Student: The target is the UPF0349 protein GIW82_12230, from Bacilli.

Target sequence: MNPIVEFCISNLANGAQSCFEELEKDPSLDVLEYGCLSYCSTCAETLFALVNGEIVEAETPEELTRKIYEFIEENPLF

Starting minibinder: SHPVTLEKVEKAAPLFRRMAEFLKAEAERLIREGRLVREAREVLREVEEMEREMERLLREVYAAGGSEAAKERFKDRMIELLRRIRRNHRRLRQ

Predicted starting complex, target first:
């Protein structure tokens, strides 16, 4: 089963876009974006995604990408 | 492959609930705006059906005392539910 990675559109605009684009190219991941993930304060202050429903935060898109892959490897959904 | 633990069952259920909530909110918004109304109504019906199935599967795990067979059935059906909800999300992205 593919891991699920969810992004907030506002956070993409704040800097997560390149992470989103890189992960979208990976056929082993299900990457989704939503208008709002109810993390508005986090969205304004840091880059983030939800990986299998859990938040992963970073200061740069490169760090976010790395943390997402590390999280996936350590935390499979099933 | 590893046995399905109760912990994983209990993590997957809220993930599905959150995805279902997001998708329903998006469908309801489209209906209010008069955009993709037929498609959005179909998505709402499908998501509500999926929610009922997920809750039934979860109850079955607990009713079976967390038996291995019940947890494996939950896993197999939850994977299909997650695929269905992803497909429905794409239906609304136009």
């Amino acid at each position: 089963m593919n891991p699920i990675v969810e992004f907030c559109i506002s956070n993409l605009a704040n800097g997560a876009q390149s992470c989103f684009e890189e992960l979208e190219k990976d056929p082993s991941l299900d990457v989704l974006e939503y208008g709002c993930l109810s993390y508005c304060s986090t969205c304004a202050e840091t880059l983030f995604a939800l990986v299998n429903g859990e938040i992963v935060e970073a200061e740069t898109p490169e760090e976010l990408t790395r943390k997402i892959y590390e999280f996936i490897e350590e935390n499979p959904l099933f | 492959s590893h046995p399905v633990t109760l912990e994983k069952v209990e993590k997957a259920a809220p993930l599905f609930r959150r995805m279902a909530e997001f998708l329903k909110a998006e469908a309801e918004r489209l209906i209010r705006e008069g955009r993709l109304v037929r498609e959005a109504r179909e998505v709402l019906r499908e998501v509500e059906e999926m929610e009922r199935e997920m809750e039934r599967l979860l109850r079955e795990v607990y009713a079976a005392g967390g038996s291995e067979a019940a947890k494996e059935r939950f896993k197999d059906r939850m994977i299909e539910l997650l695929r269905r909800i992803r497909r429905n999300h794409r239906r609304l992205r136009q």

Tutor: All structures and binding effects here are predictions, so experiments might show something different.

Student: In the first trial, is A12F+I79Y harmful or helpful?

Tutor: Harmful, by prediction. Binder A12 and I79 both rest against the target's terminal F78, and the variant cannot be placed with confidence. Two added rings may crowd that spot. The starting design remains the template, our best design so far.

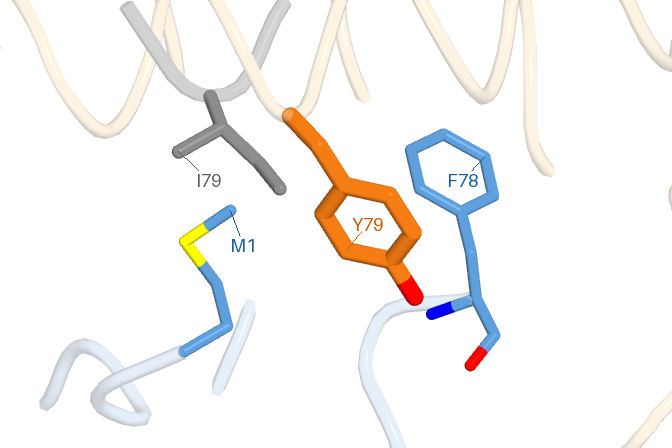
I79Y near target M1 and F78, with the old side chain gray, the new one orange and target residues blue. Here and below, any dashes link polar atoms that lie close in one sampled model; the description keeps to bonds found in a majority of the models.

Student: If F22M+H89V were built, would it beat the template?

Tutor: Probably not; they're predicted to be even. Binder F22 touches target Y34 and L37, while methionine keeps only Y34. Valine loses H89's contacts with target L32, E33 and Y34. New contacts, including a salt bridge from binder K11 to target E54, may compensate. The template stays.

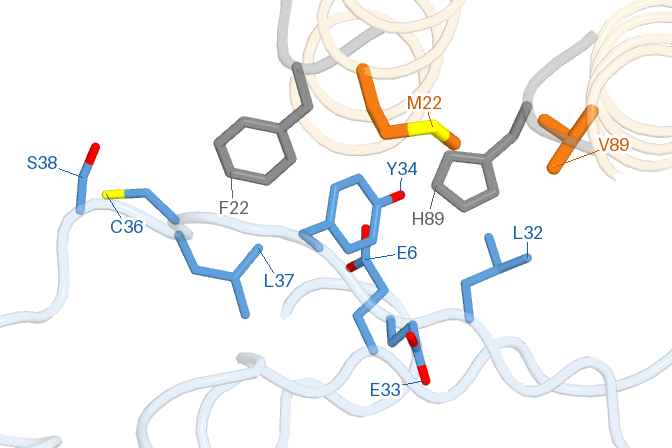
F22M+H89V with target L32, E33, Y34 and L37.

Student: Tighter or looser binding after I79H+R93Y?

Tutor: Looser, as modelled. Binder H79 keeps target F78 and adds M1, but Y93 only grazes target E33, where arginine forms a salt bridge. Losing that charge pair is a plausible cause.

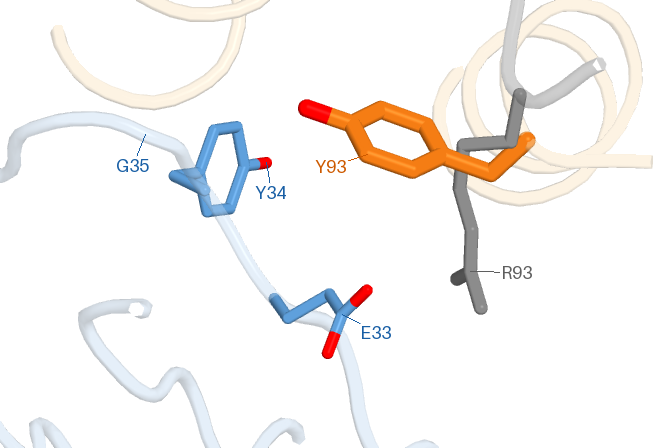
R93Y beside target E33, Y34 and G35.

Student: Pick the word for binding with L23H+R86K: stronger or weaker?

Tutor: Stronger, the predictions say, so this becomes the template. Binder L23 has no steady contact, whereas histidine lies against the ring of target Y34. K86 preserves the salt bridge to target D30, and binder R18 trades its hydrogen bond to target G53 for a salt bridge to E6. The ring contact may help, though neither substitution is tested alone.

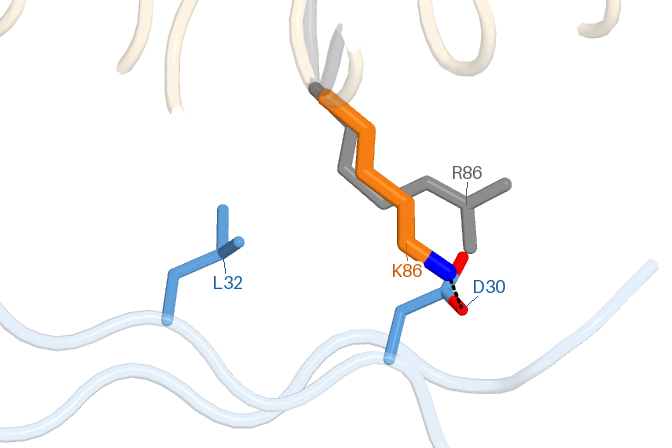
R86K beside target D30 and L32.

Student: Suppose someone swapped in F22M+I79L. Would that be an upgrade?

Tutor: No, a predicted downgrade. Binder M22 still meets target Y34 and L37, and position 79 now touches target F78 as well as M1. These contacts don't explain the decline.

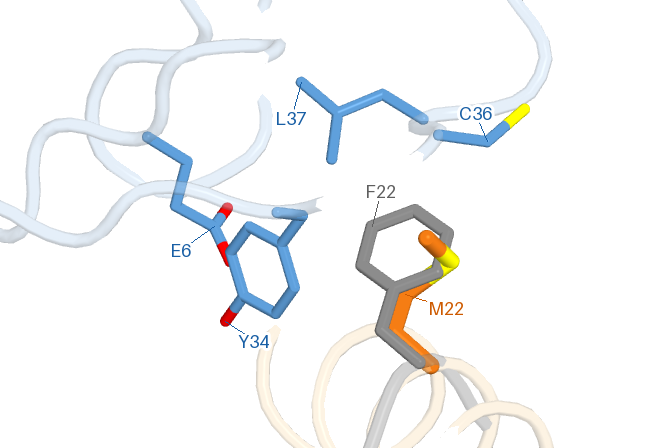
F22M near target Y34 and L37.

Student: Describe how K8L+K11Y+L82V binds compared with the template.

Tutor: It is expected to bind far more weakly. In the template, binder K8 leans on target F78, K11 brushes E54, and L82 covers M1 and I4. The variant has no reliable pose, so the damage can't be traced to one substitution.

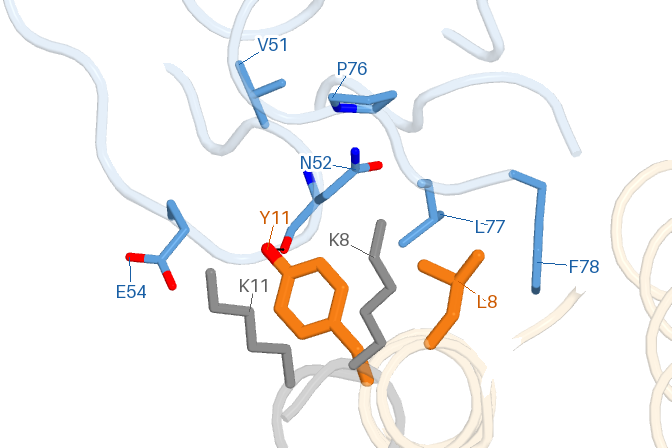
K8L+K11Y near target E54, P76, L77 and F78.

Student: Is H2P+E26D harmful or helpful?

Tutor: Helpful, according to the predictions, and both substitutions enter the template. Binder position 2 has no steady contact either way. Unlike E26, the shorter D26 sits against target Y34 and hydrogen-bonds to the backbone of G35. Binder F22 also gains target E6 and L50, suggesting a closer fit across this patch.

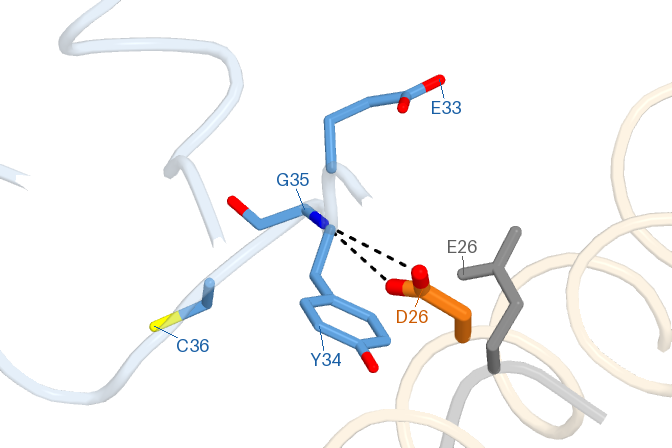
E26D beside target Y34 and G35.

Student: Assuming F22N+A25R+E49R were built, would it outbind the template?

Tutor: Probably not; it's predicted to fall short. Binder F22 spans target E6, Y34, L37 and L50, while small, polar asparagine retains only Y34. Binder R25 adds a hydrogen bond to the target's C36 backbone, seemingly too little compensation, and position 49 stays out of contact.

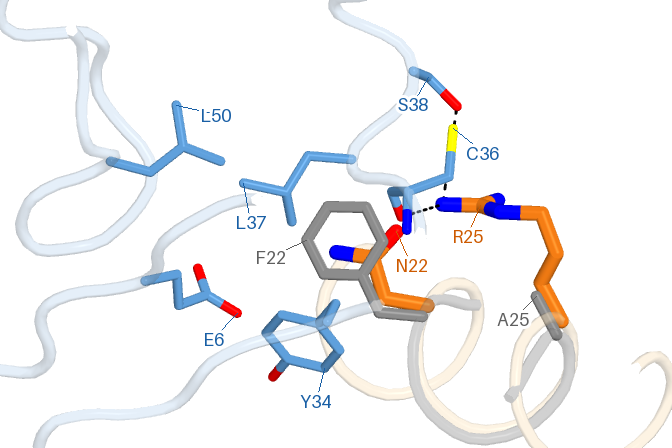
F22N+A25R with target Y34, C36, L37 and L50.

Student: Tighter or looser after M19Y+F74L+K75F?

Tutor: Far looser, by prediction. Binder M19 normally meets target I4, while F74 and K75 touch target F78. No trustworthy arrangement emerges for the variant; perhaps the new rings fit poorly where flexible chains sit.

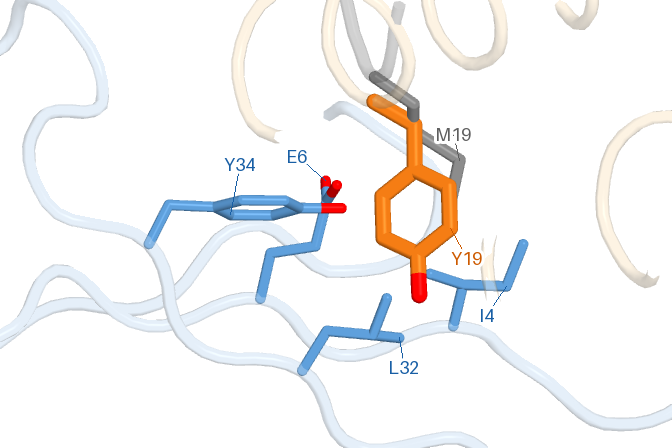
M19Y laid onto the template's pose, near target I4, E6, L32 and Y34.

Student: Which word suits binding with R18Q+F22N: stronger or weaker?

Tutor: Weaker, as computed. Binder position 18 hardly reaches the target before or after, while N22 again keeps only target Y34. That points toward the missing phenyl ring.

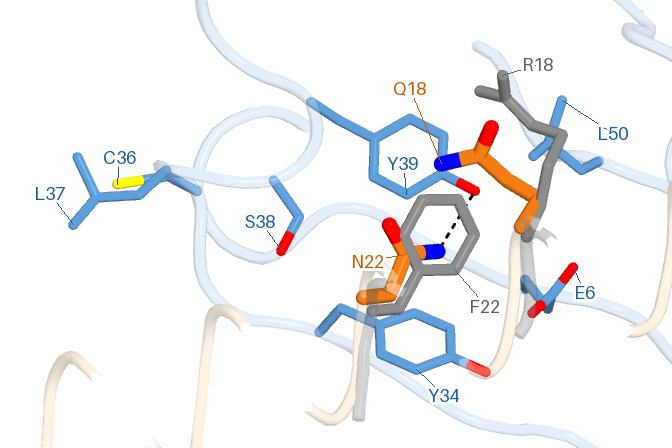
R18Q+F22N with target Y34, L37, Y39 and L50.

Student: Would swapping in T5S+L15I+D26R be an upgrade?

Tutor: No, a large predicted downgrade. Binder position 5 makes no steady contact, and I15 retains target N52 and L77. R26, however, loses target Y34 and the G35 hydrogen bond, and binder F22 loses E6 and L50. Long, positive arginine probably can't occupy aspartate's niche.

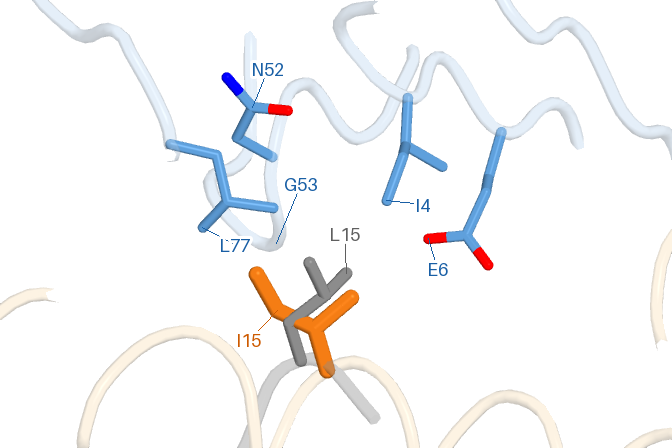
L15I beside target N52, G53 and L77.

Student: How does F22N+R93Q bind relative to the template?

Tutor: Much more weakly, in the predictions. Binder N22 keeps target Y34 and L37 but drops E6 and L50, and neutral Q93 gives up the salt bridge to target E33. Binder D26 also leaves Y34, so several losses may add up.

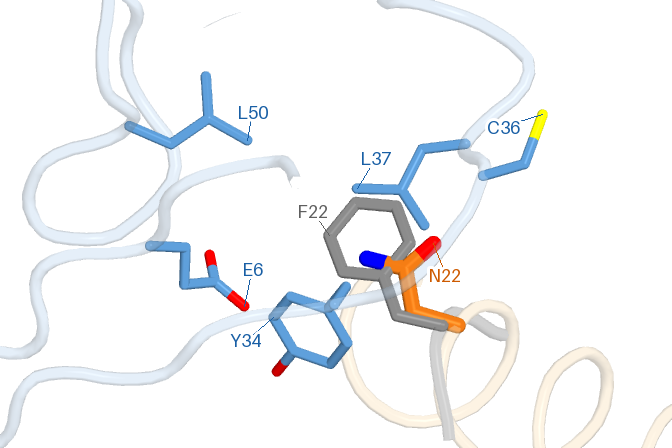
F22N among target E6, Y34, L37 and L50.

Student: Is M19R+F22V harmful or helpful?

Tutor: Harmful, as modelled. Binder position 19 leaves target I4 to touch L32 and form a salt bridge with D30, while V22 holds only Y34. The binder shifts, and its H23 and D26 both lose Y34. The new charge pair apparently can't repay the disturbed packing.

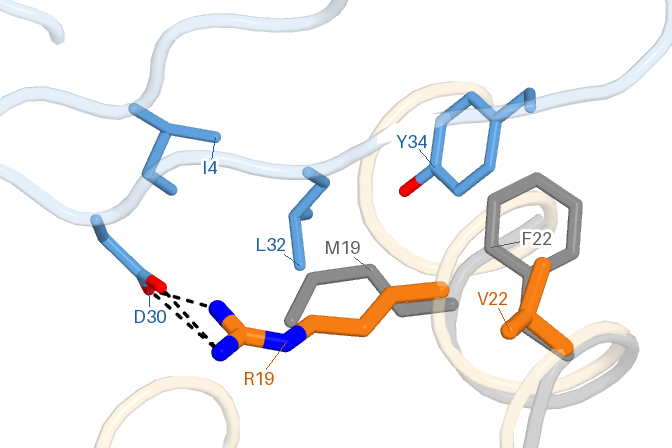
M19R+F22V near target I4, D30, L32 and Y34, with the old binder laid onto the new pose.

Student: If A12F+R93S were made, would it beat the template?

Tutor: Probably not; its computed binding is weaker. Binder F12 reaches target M1 and L77 besides F78, but binder M78 loses its hold on target F78. Serine also forfeits the salt bridge to target E33, as the other replacements of R93 do.

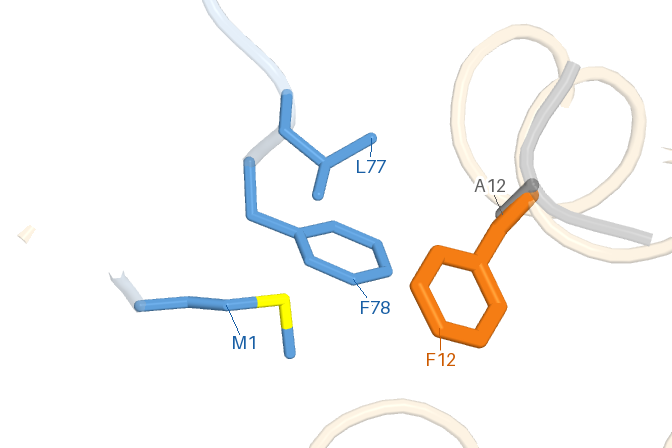
A12F beside target M1, L77 and F78.

Student: Tighter or looser with F22D+H89E?

Tutor: Much looser, we'd expect. Binder D22 loses target L37 and L50 and puts a negative charge beside target E6, where repulsion is likely. E89 keeps histidine's contacts with target L32 and the E33 backbone, but both it and binder D26 lose Y34.

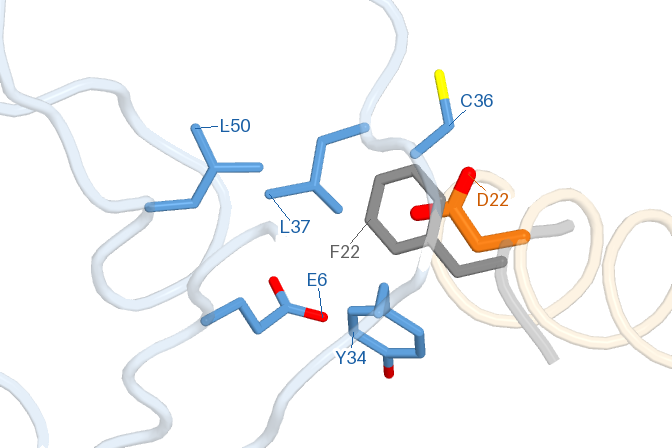
F22D near target E6, Y34, L37 and L50.

Student: Choose a word for binding after K8L+H23L: stronger or weaker?

Tutor: Weaker, by prediction. Binder K8 touches target F78 and hydrogen-bonds to the P76 backbone. Leucine's side chain can't donate that bond and meets target L77 instead. Restoring binder L23 leaves only a glancing contact with target Y34. Either loss could matter.

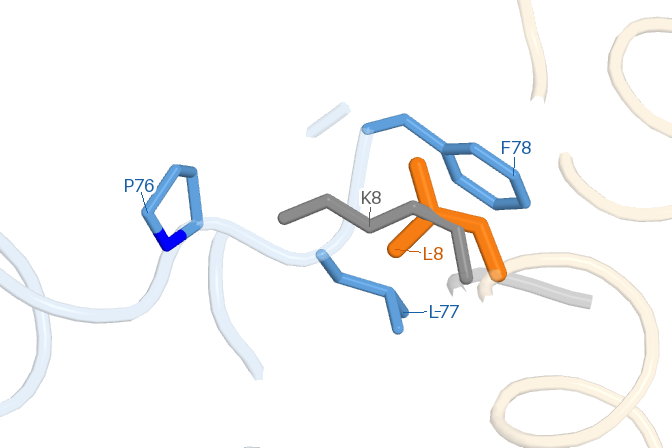
K8L beside target P76, L77 and F78.

Student: Suppose A12Y+D26L+R93H went in. An upgrade?

Tutor: No, a steep modelled downgrade. In the template these positions meet target F78, the Y34 and G35 pair, and E33, respectively. All three sites may suffer, but the variant's placement is too uncertain to tell.

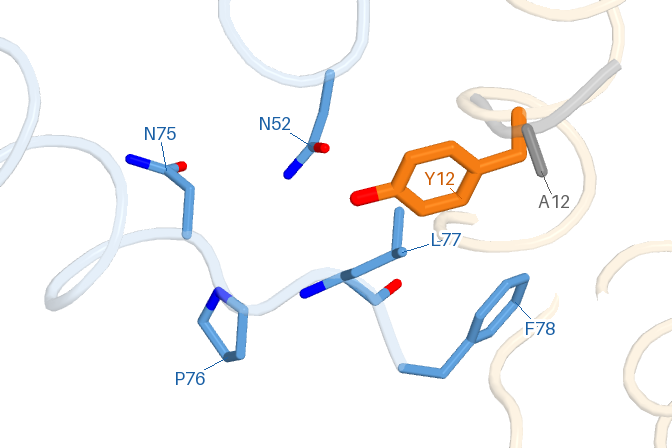
A12Y near target P76, L77 and F78.

Student: Describe the binding of H23F+K75Y against the template's.

Tutor: It's predicted to be far weaker. Binder H23 lies on target Y34, and K75 on target F78. Pairing aromatic rings can be favorable, yet this variant has no dependable pose, leaving the cause unresolved.

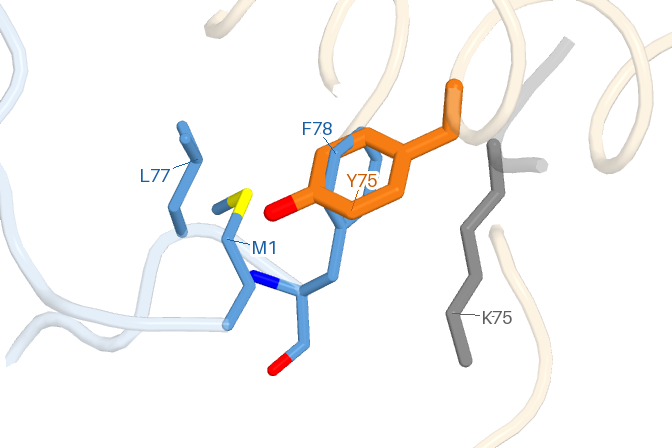
K75Y laid onto the template's pose, near target M1, L77 and F78.

Student: Is P14A+R18Q+R83E harmful or helpful?

Tutor: Helpful, the predictions suggest, and it becomes the template. Binder R18 only skims target L37 and Y39, whereas glutamine nestles against target G53 and hydrogen-bonds to its backbone. Position 14 makes no steady contact, but replacing proline may stabilize the first helix. The gain comes even though binder E83 approaches the like-charged target D30, K8 loses its bond to target P76, and L82 leaves target I4. No substitution can take sole credit.

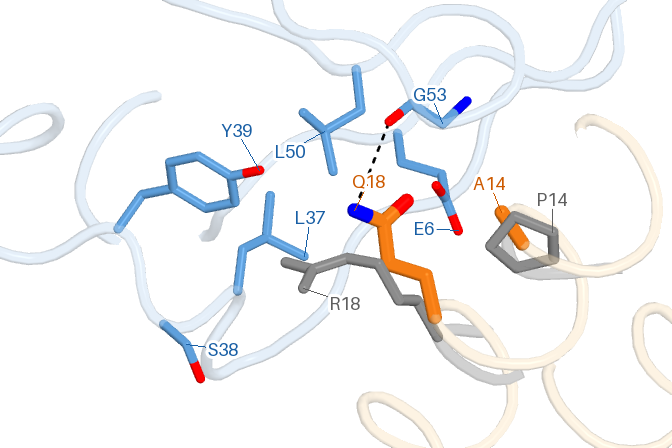
P14A+R18Q with target L37, Y39 and G53.

Student: Which design is best overall?

Tutor: That one, with far better predicted binding than the start. It carries H2P+P14A+R18Q+L23H+E26D+R83E+R86K.

Final sequence: SPPVTLEKVEKAAALFRQMAEFHKADAERLIREGRLVREAREVLREVEEMEREMERLLREVYAAGGSEAAKERFKDRMIELLERIKRNHRRLRQ

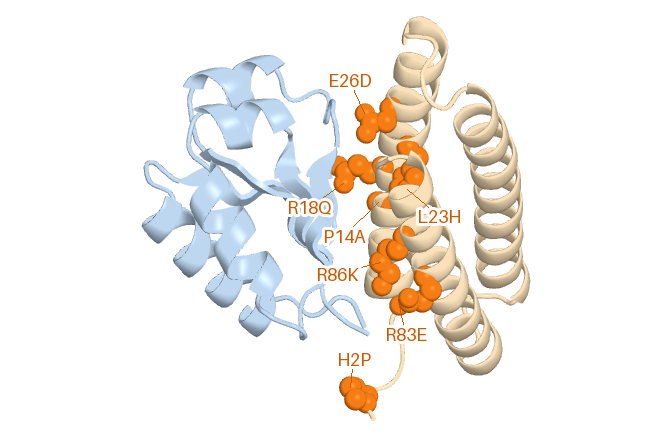
The final complex, with the target pale blue, the binder pale orange and side chains that differ from the start as orange spheres.

Student: So what does this target want from a binder?

Tutor: The predictions favor surrounding target Y34 from the binder's first and third helices, with a phenyl ring at 22, histidines at 23 and 89, and a short aspartate at 26. Polar side chains at binder 18, 26 and 89 bond to the target backbone, while positive K11, K86 and R93 pair with target E54, D30 and E33.

They also favor enclosing target F78 with binder V4, small A12, and flexible K8, K75 and M78. Nonpolar binder L15, M19, I79 and L82 cover target L77, I4 and M1.

They generally disfavor replacing binder F22, removing the charge at 93, putting arginine or leucine at 26, and adding rings at 12 or 75. Since every trial combines substitutions, each of these preferences remains an inference.